User: The target is a glutaredoxin from Bacillota, possibly a single domain of the protein, and the binder is a nanobody. Where do they meet?

Target sequence: MKKITMFYLEECPFCQKAKKAMDELMTENKAYQSLDIEKIEESENVALAENYDYYAVPSLFIGKEKCFECTIQDDFDSIKANFKRVFDEALK

Starting nanobody: EVQLVESGGGLVQPGRSLTLSCAASGFIFRKYGMGWYRQAPGKQRELVAAIIQGITTYADSVKGRFTISRDNAKNSIYLQMNSLRPEDTALYYCAARRYLGGLEYWGQGTQVTVSS

Modelled complex:
């Protein structure tokens, strides 16, 4: 089981959608509740966040590998699908 | 913690040039879109120029006269203002916006006055 690092900002609307998407995924599949997901608020963790290669939030990493980075084209459904894909990868 | 500090304003004659500078600290500069805004007395604050992921945008009233530039190594943006007009008289603000992130920071502004 691999560790997931999620970068977010509290005021970010896309991050708020991601939080809801994660809650839904956790309800739909109990295996996701065992995942090690470190959620890092960027504005409170500037030095740490600077070491990761991402531009937009939310972004998901396994180690230093970027698995998902949100774009302006994403909506709730696309965010949930991408989070599910990364969750499934981490379970392997 | 977050600071945006503008400088370079002043009183100039019409037709002359000024360069504004904004020094940023307290956030990951390369992850933020940067811009210049201005507000004349009794008017709403308006966008002058922005630079977001290398793409520049200008207000129609300044296009061809003003140039925004960005130096990530110095955590700074600049506004080169050429062919200044009395209508450019305003308090000029530096702003930072986190792409998709919702965060927005503003400087205190630097005054530009264009008058004979």

Reply: The site spans helices and loops of the target. In the binder's CDR1, I28 rests against target V46, A49 and E50, while R30 hydrogen-bonds to the E50 backbone. Binder K31 hydrogen-bonds to the backbones of target Y52 and Y54 and leans on Y54. In CDR2, Q53 touches target Y55.

In CDR3, R98 forms a salt bridge with target E42, Y99 lies against target Y55 and A56, L100 sits among target F14, C70, T71 and I72, and L103 meets target L9. Numbering is sequential along each chain and follows no antibody scheme. Every structure and every outcome here is a computational estimate, not a measurement.

User: Does L100F in the binder improve binding, or is it a liability?

Reply: It's predicted to be a severe liability. Leucine nestles among target F14, C70, T71 and I72, whereas the phenylalanine candidate has no reliable placement on the target. Both side chains are hydrophobic, so the trouble may be the size and rigidity of the ring.

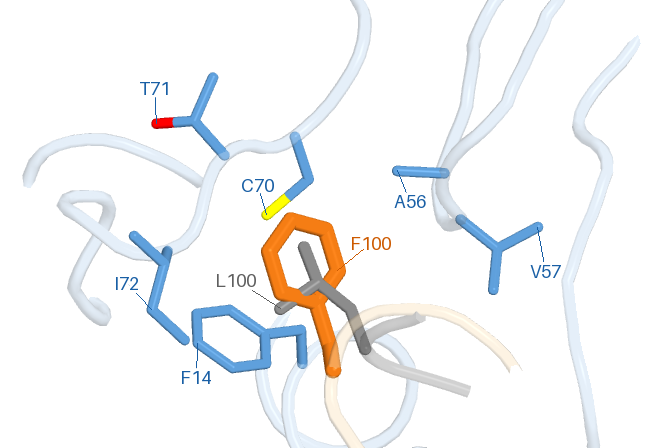
L100F beside target F14, C70, T71 and I72, with the old side chain in gray, the new one in orange and target residues in blue. Only one of the repeated predictions is pictured each time, with dashes for its possible hydrogen bonds; only those that persist from model to model count as bonds in the text.

User: Is binding impaired by Q53L?

Reply: No, it's predicted to be preserved. Either side chain lies against target Y55, which suggests that this contact doesn't need glutamine's amide. Binder L100 loses touch with target C70 at no evident net cost. The starting design remains the running best.

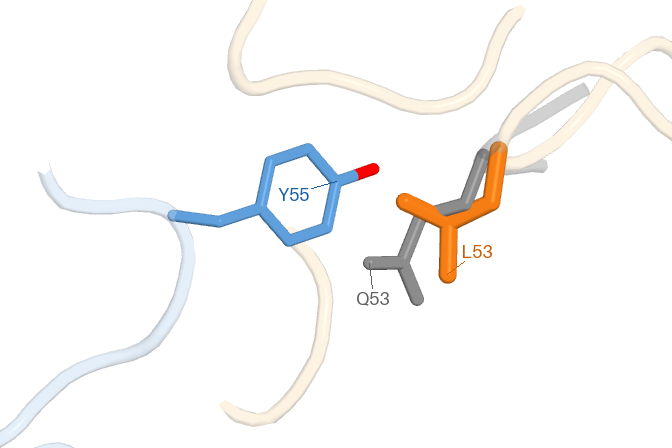
Q53L next to target Y55.

User: Predict the outcome of Y99R on complex formation.

Reply: Complex formation is predicted to be strongly disfavoured. Tyrosine covers target Y55 and A56, and with arginine no dependable binding arrangement emerges. A charged group may be poorly suited to that largely nonpolar patch.

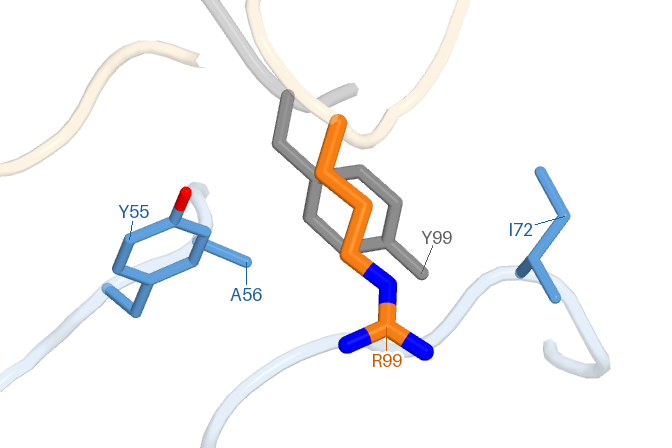
Y99R with target Y55, A56 and I72.

User: Would G33Y be a gain or a loss for binding?

Reply: A predicted loss. This CDR1 glycine only grazes target Y55, and the tyrosine candidate can't be placed with confidence. There may be too little room for a ring, or the loop may rely on glycine's backbone freedom.

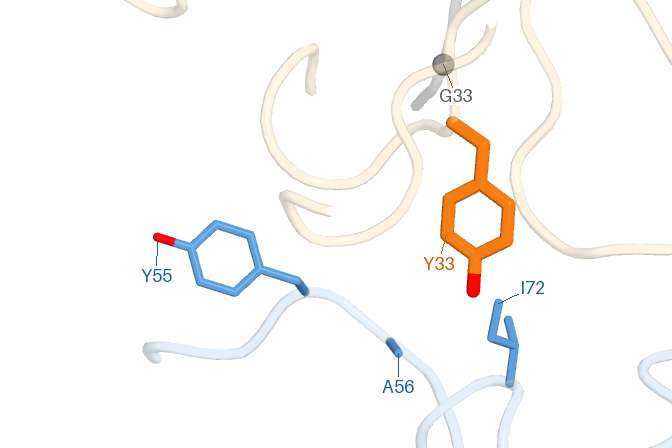
G33Y near target Y55, A56 and I72.

User: After G101N, does the nanobody bind more or less avidly?

Reply: Apparently neither; modelled binding looks about the same. In CDR3, glycine lies at the fringe of target L9, E11, C12 and V57. Asparagine settles against C12, but that contact brings no clear benefit, and the substitution isn't kept.

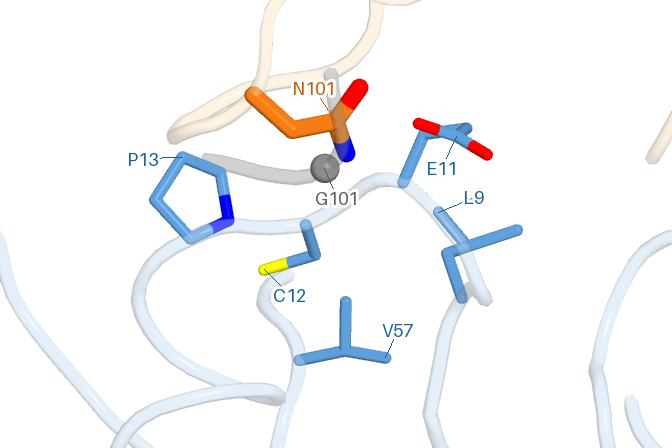
G101N among target L9, E11, C12, P13 and V57.

User: Is Y99G an improvement or a liability?

Reply: A liability, by the prediction. Glycine removes the side chain that meets target Y55 and A56, and the binding geometry becomes uncertain. Lost surface contact or a floppier CDR3 could each contribute.

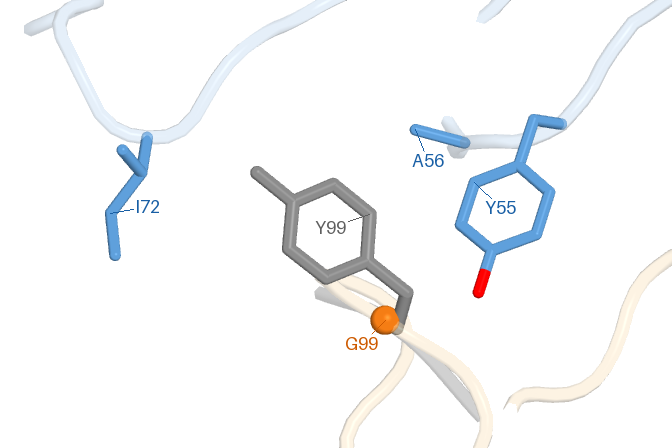
Y99G beside target Y55, A56 and I72.

User: Does Y99L impair binding?

Reply: Yes, predicted binding is impaired. The candidate yields no trustworthy arrangement, so it's unclear whether leucine can take over tyrosine's contacts with target Y55 and A56. The contacts offer no further explanation, and the running best keeps Y99.

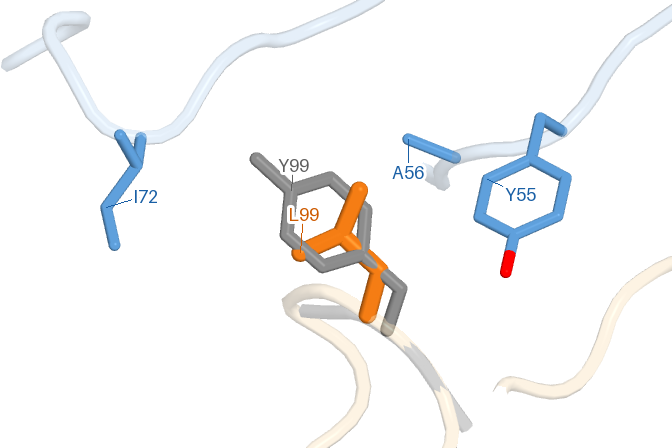
Y99L with target Y55, A56 and I72.

User: What is the prediction for complex formation with Y32K?

Reply: It's predicted to be essentially unaffected. In CDR1, tyrosine only brushes target E42 and Y55, while lysine forms a salt bridge with E42, and the nanobody shifts. Binder R98 trades its own E42 salt bridge for one with target E11 and leaves target L9.

Binder K31 and Y99 pick up contacts with target Y55 and L9 respectively, while binder I28 loses target A49. The gains and losses seem to cancel, so the starting design stays.

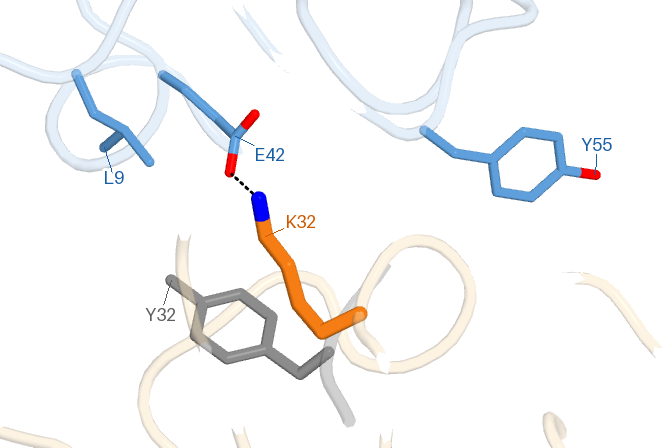
Y32K near target L9, E42 and Y55.

User: Would K31R be a gain or a loss?

Reply: A gain in predicted binding. Arginine keeps lysine's hydrogen bonds to the backbones of target Y52 and Y54 and still leans on Y54. It adds a salt bridge with target E42, hydrogen bonds to the A49 backbone and to Y54 itself, and contact with Y55. Binder R30 loses its hydrogen bond to the target E50 backbone.

The charge is unchanged, so the benefit probably comes from arginine's broad guanidinium group, which can donate hydrogen bonds in several directions. This candidate becomes the running best.

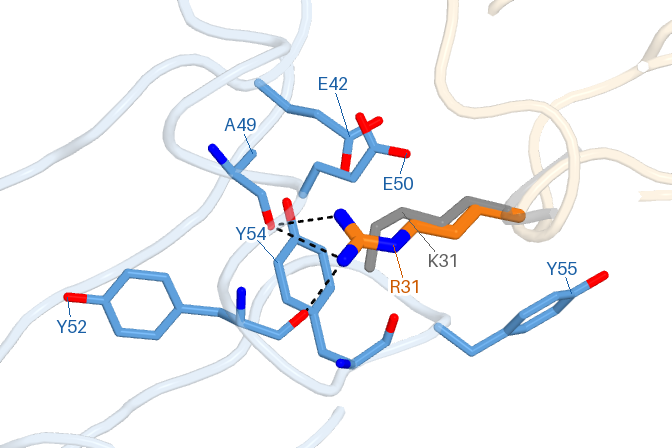
K31R among target E42, A49, Y52, Y54 and Y55.

User: With L103K added, does the nanobody bind more or less avidly?

Reply: More avidly, the prediction suggests. Leucine's contact with target L9 disappears, and lysine only skims target E11, while binder Y99 gains contact with target I72. A positive charge near E11 might help, but no salt bridge forms, so the contacts explain little. The running best now carries K31R and L103K.

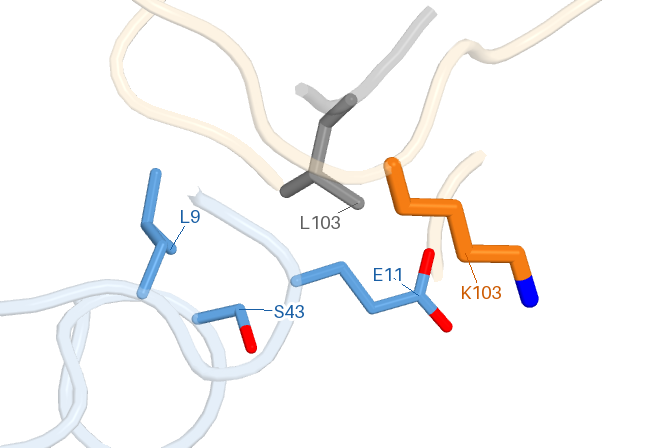
L103K near target L9, E11 and S43.

User: Does I28V improve binding, or is it a liability?

Reply: It's a predicted liability. In the running best, isoleucine spans target E42, V46, A49 and E50. The shorter valine reaches only V46 and E50, and binder Y99 loses target I72. Isoleucine's extra carbon seems to help cover this helical surface.

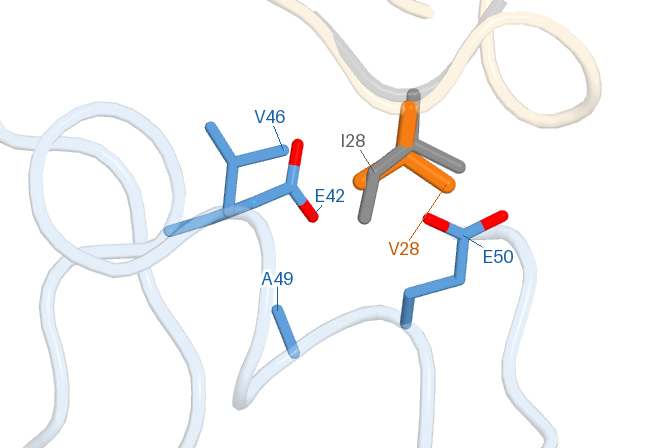
I28V against target E42, V46, A49 and E50.

User: Is binding impaired by L100I?

Reply: Yes, it's predicted to be badly impaired. Leucine fits among target F14, A56, C70, T71 and I72, but its isomer leaves the nanobody without a convincing placement. Size and hydrophobicity hardly change, which points to shape: isoleucine branches closer to the backbone.

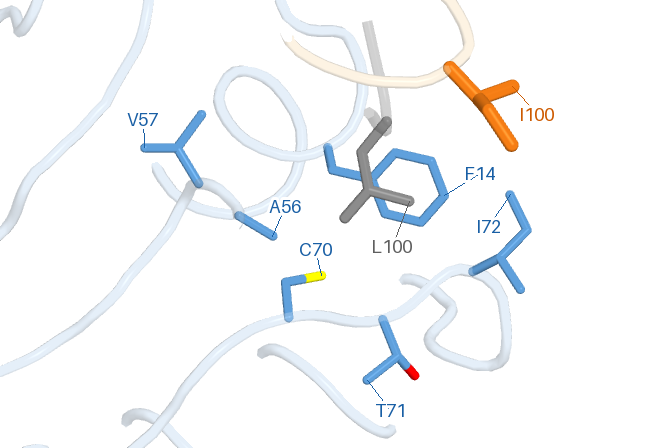
L100I laid onto the earlier design's pose, with target F14, A56, C70, T71 and I72.

User: Predict how G33Y affects complex formation in the current running best.

Reply: Complex formation is predicted to be heavily disfavoured. Glycine's faint contact with target Y55 gives way to a faint tyrosine contact with target I72, and the nanobody moves. Binder R30 gains target Y55, and binder Y99 gains target L9 and C12, but binder I28 comes away from target E42, V46 and A49. As in the starting design, tyrosine seems hard to accommodate here.

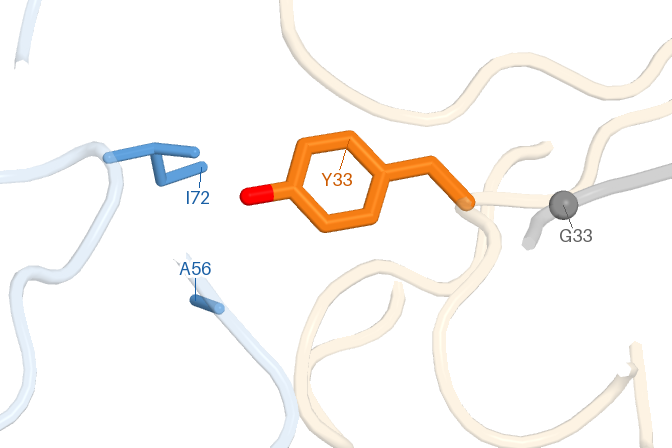
G33Y with target A56 and I72.

User: Would K103P be a gain or a loss for binding?

Reply: A large predicted loss. Lysine makes only glancing contact with target E11, yet with proline no reliable complex emerges. Since both leucine and lysine allow a defined interface, the likely cause is proline's constrained backbone altering CDR3.

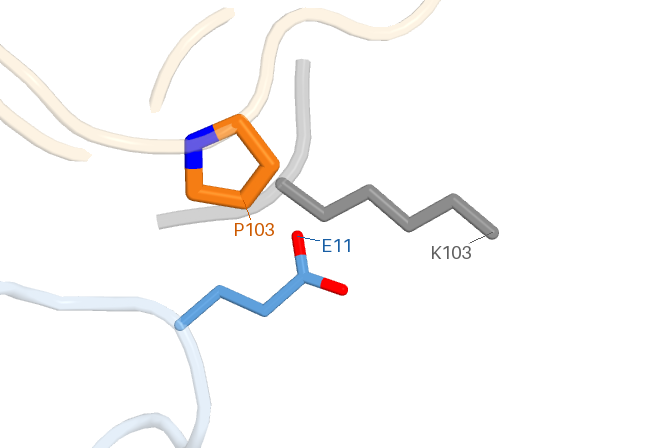
K103P laid onto the earlier design's pose, near target E11.

User: After R31Y, is binding more or less avid?

Reply: Far less avid, as modelled. Tyrosine retains the hydrogen bonds to the backbones of target Y52 and Y54 and rests against E42 and Y54. Gone are the E42 salt bridge, the hydrogen bonds to the A49 backbone and Y54 itself, and the Y55 contact. Binder I28 also loses target E42, and binder Y99 loses target I72. A neutral ring apparently can't replace a positive hydrogen-bond donor here.

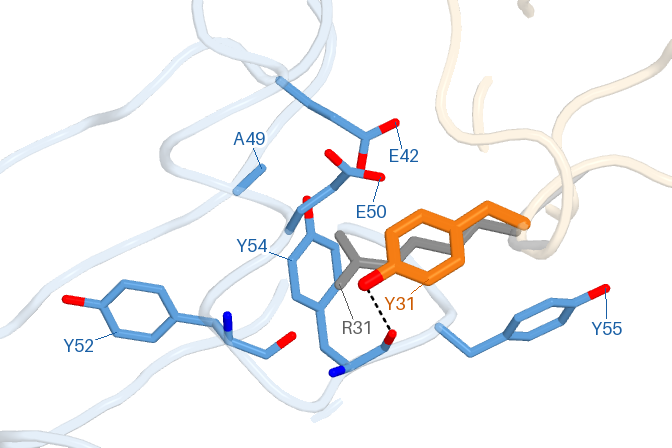
R31Y among target E42, A49, Y52, Y54 and Y55.

User: With K31R and L103K in place, does Y99L improve binding, or is it a liability?

Reply: It improves predicted binding. Tyrosine here touches target Y55, A56 and I72 and hydrogen-bonds to the I72 backbone. Leucine keeps only Y55, and binder R31 loses its own contact with that residue, so the contacts don't account for the gain.

The same substitution is unfavourable in the starting design, so its effect appears to depend on K31R, L103K or both. Y99L joins them in the running best.

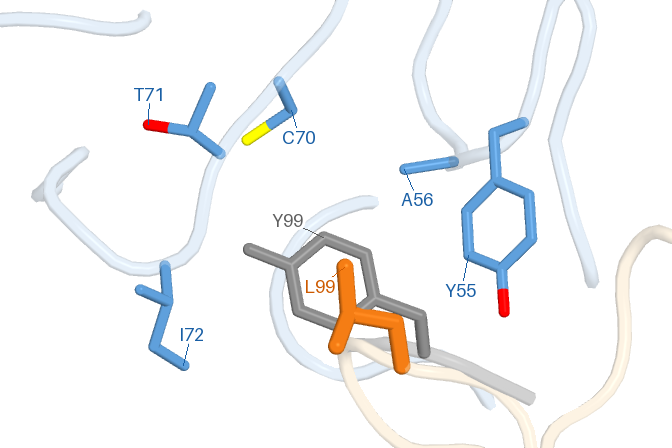
Y99L beside target Y55, A56, C70, T71 and I72.

User: Is binding impaired by I28W?

Reply: Yes, severely, according to the prediction. Tryptophan keeps isoleucine's contacts with target E42, V46, A49 and E50 and adds Y54. Binder R31 and L99 also gain contact with target Y55 and A56 respectively. However, R31 loses its salt bridge with E42 and its hydrogen bonds to the backbones of target A49 and Y52. The bulky ring probably disturbs those polar interactions, costing more than the extra contact returns.

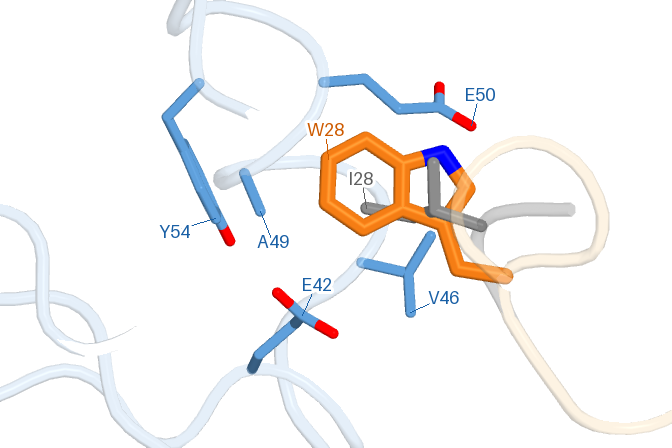
I28W against target E42, V46, A49, E50 and Y54.

User: Predict the outcome of R98T on complex formation.

Reply: It's predicted to be sharply disfavoured. Arginine lies along target L9, forms a salt bridge with E42 and hydrogen-bonds to the Y55 backbone. The threonine candidate has no well-defined position on the target, plausibly because a short, neutral side chain can't span those partners.

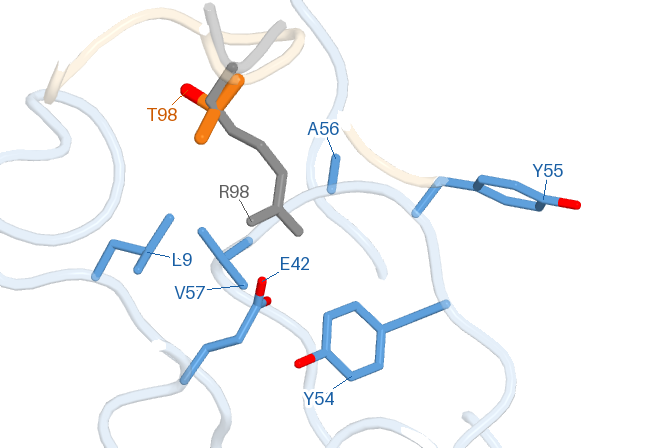
R98T with target L9, E42, Y54 and Y55.

User: Would R98I be a gain or a loss?

Reply: A large loss in predicted binding, again without a dependable arrangement. Isoleucine could in principle suit target L9, but its side chain offers neither a charge for E42 nor a hydrogen bond for the Y55 backbone. Hydrophobicity alone seems insufficient, and binder R98 stays.

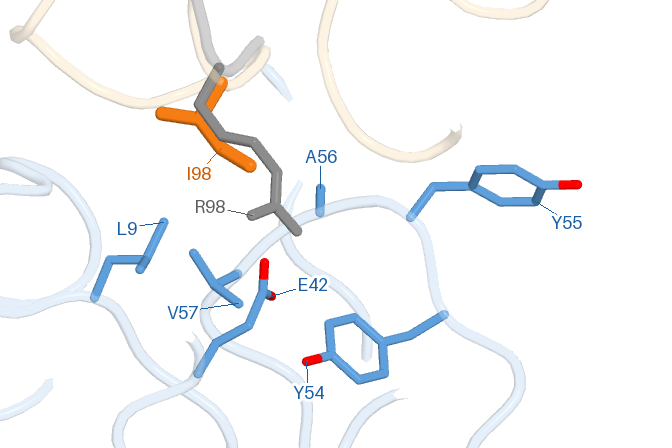
R98I beside target L9, E42, Y54 and Y55.

User: Which design is best overall?

Reply: The one carrying K31R, Y99L and L103K. It's predicted to bind far better than the starting design, with a confidently modelled interface.

Final sequence: EVQLVESGGGLVQPGRSLTLSCAASGFIFRRYGMGWYRQAPGKQRELVAAIIQGITTYADSVKGRFTISRDNAKNSIYLQMNSLRPEDTALYYCAARRLLGGKEYWGQGTQVTVSS

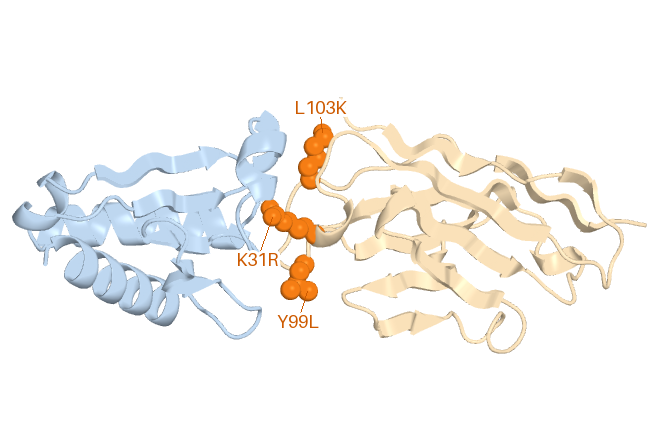
The whole final complex, with the target in pale blue, the binder in pale orange and the side chains that differ from the start as orange spheres.

User: What does this target want from a binder?

Reply: The predictions favour arginines at binder positions 31 and 98, each pairing with target E42 and hydrogen-bonding to the nearby target backbone. They also favour closely fitted aliphatic side chains: isoleucine at 28 against the helical surface around target V46 and A49, and leucine at 100 among target F14, A56, C70, T71 and I72. Binder R30 forms a salt bridge with target E50 in the final model, though no candidate tests its contribution.

Lysine is preferred at binder position 103, near target E11. At 99, against target Y55, leucine is favoured over tyrosine in the design carrying R31 and K103, but not in the starting one. Y32K, Q53L and G101N make little difference in the starting design.

The predictions argue against valine or tryptophan at 28, tyrosine at 31 or 33, short neutral side chains at 98, arginine or glycine at 99, phenylalanine or isoleucine at 100, and proline at 103. Extra contact alone is a poor guide, especially when it comes at the expense of the polar interactions around target E42.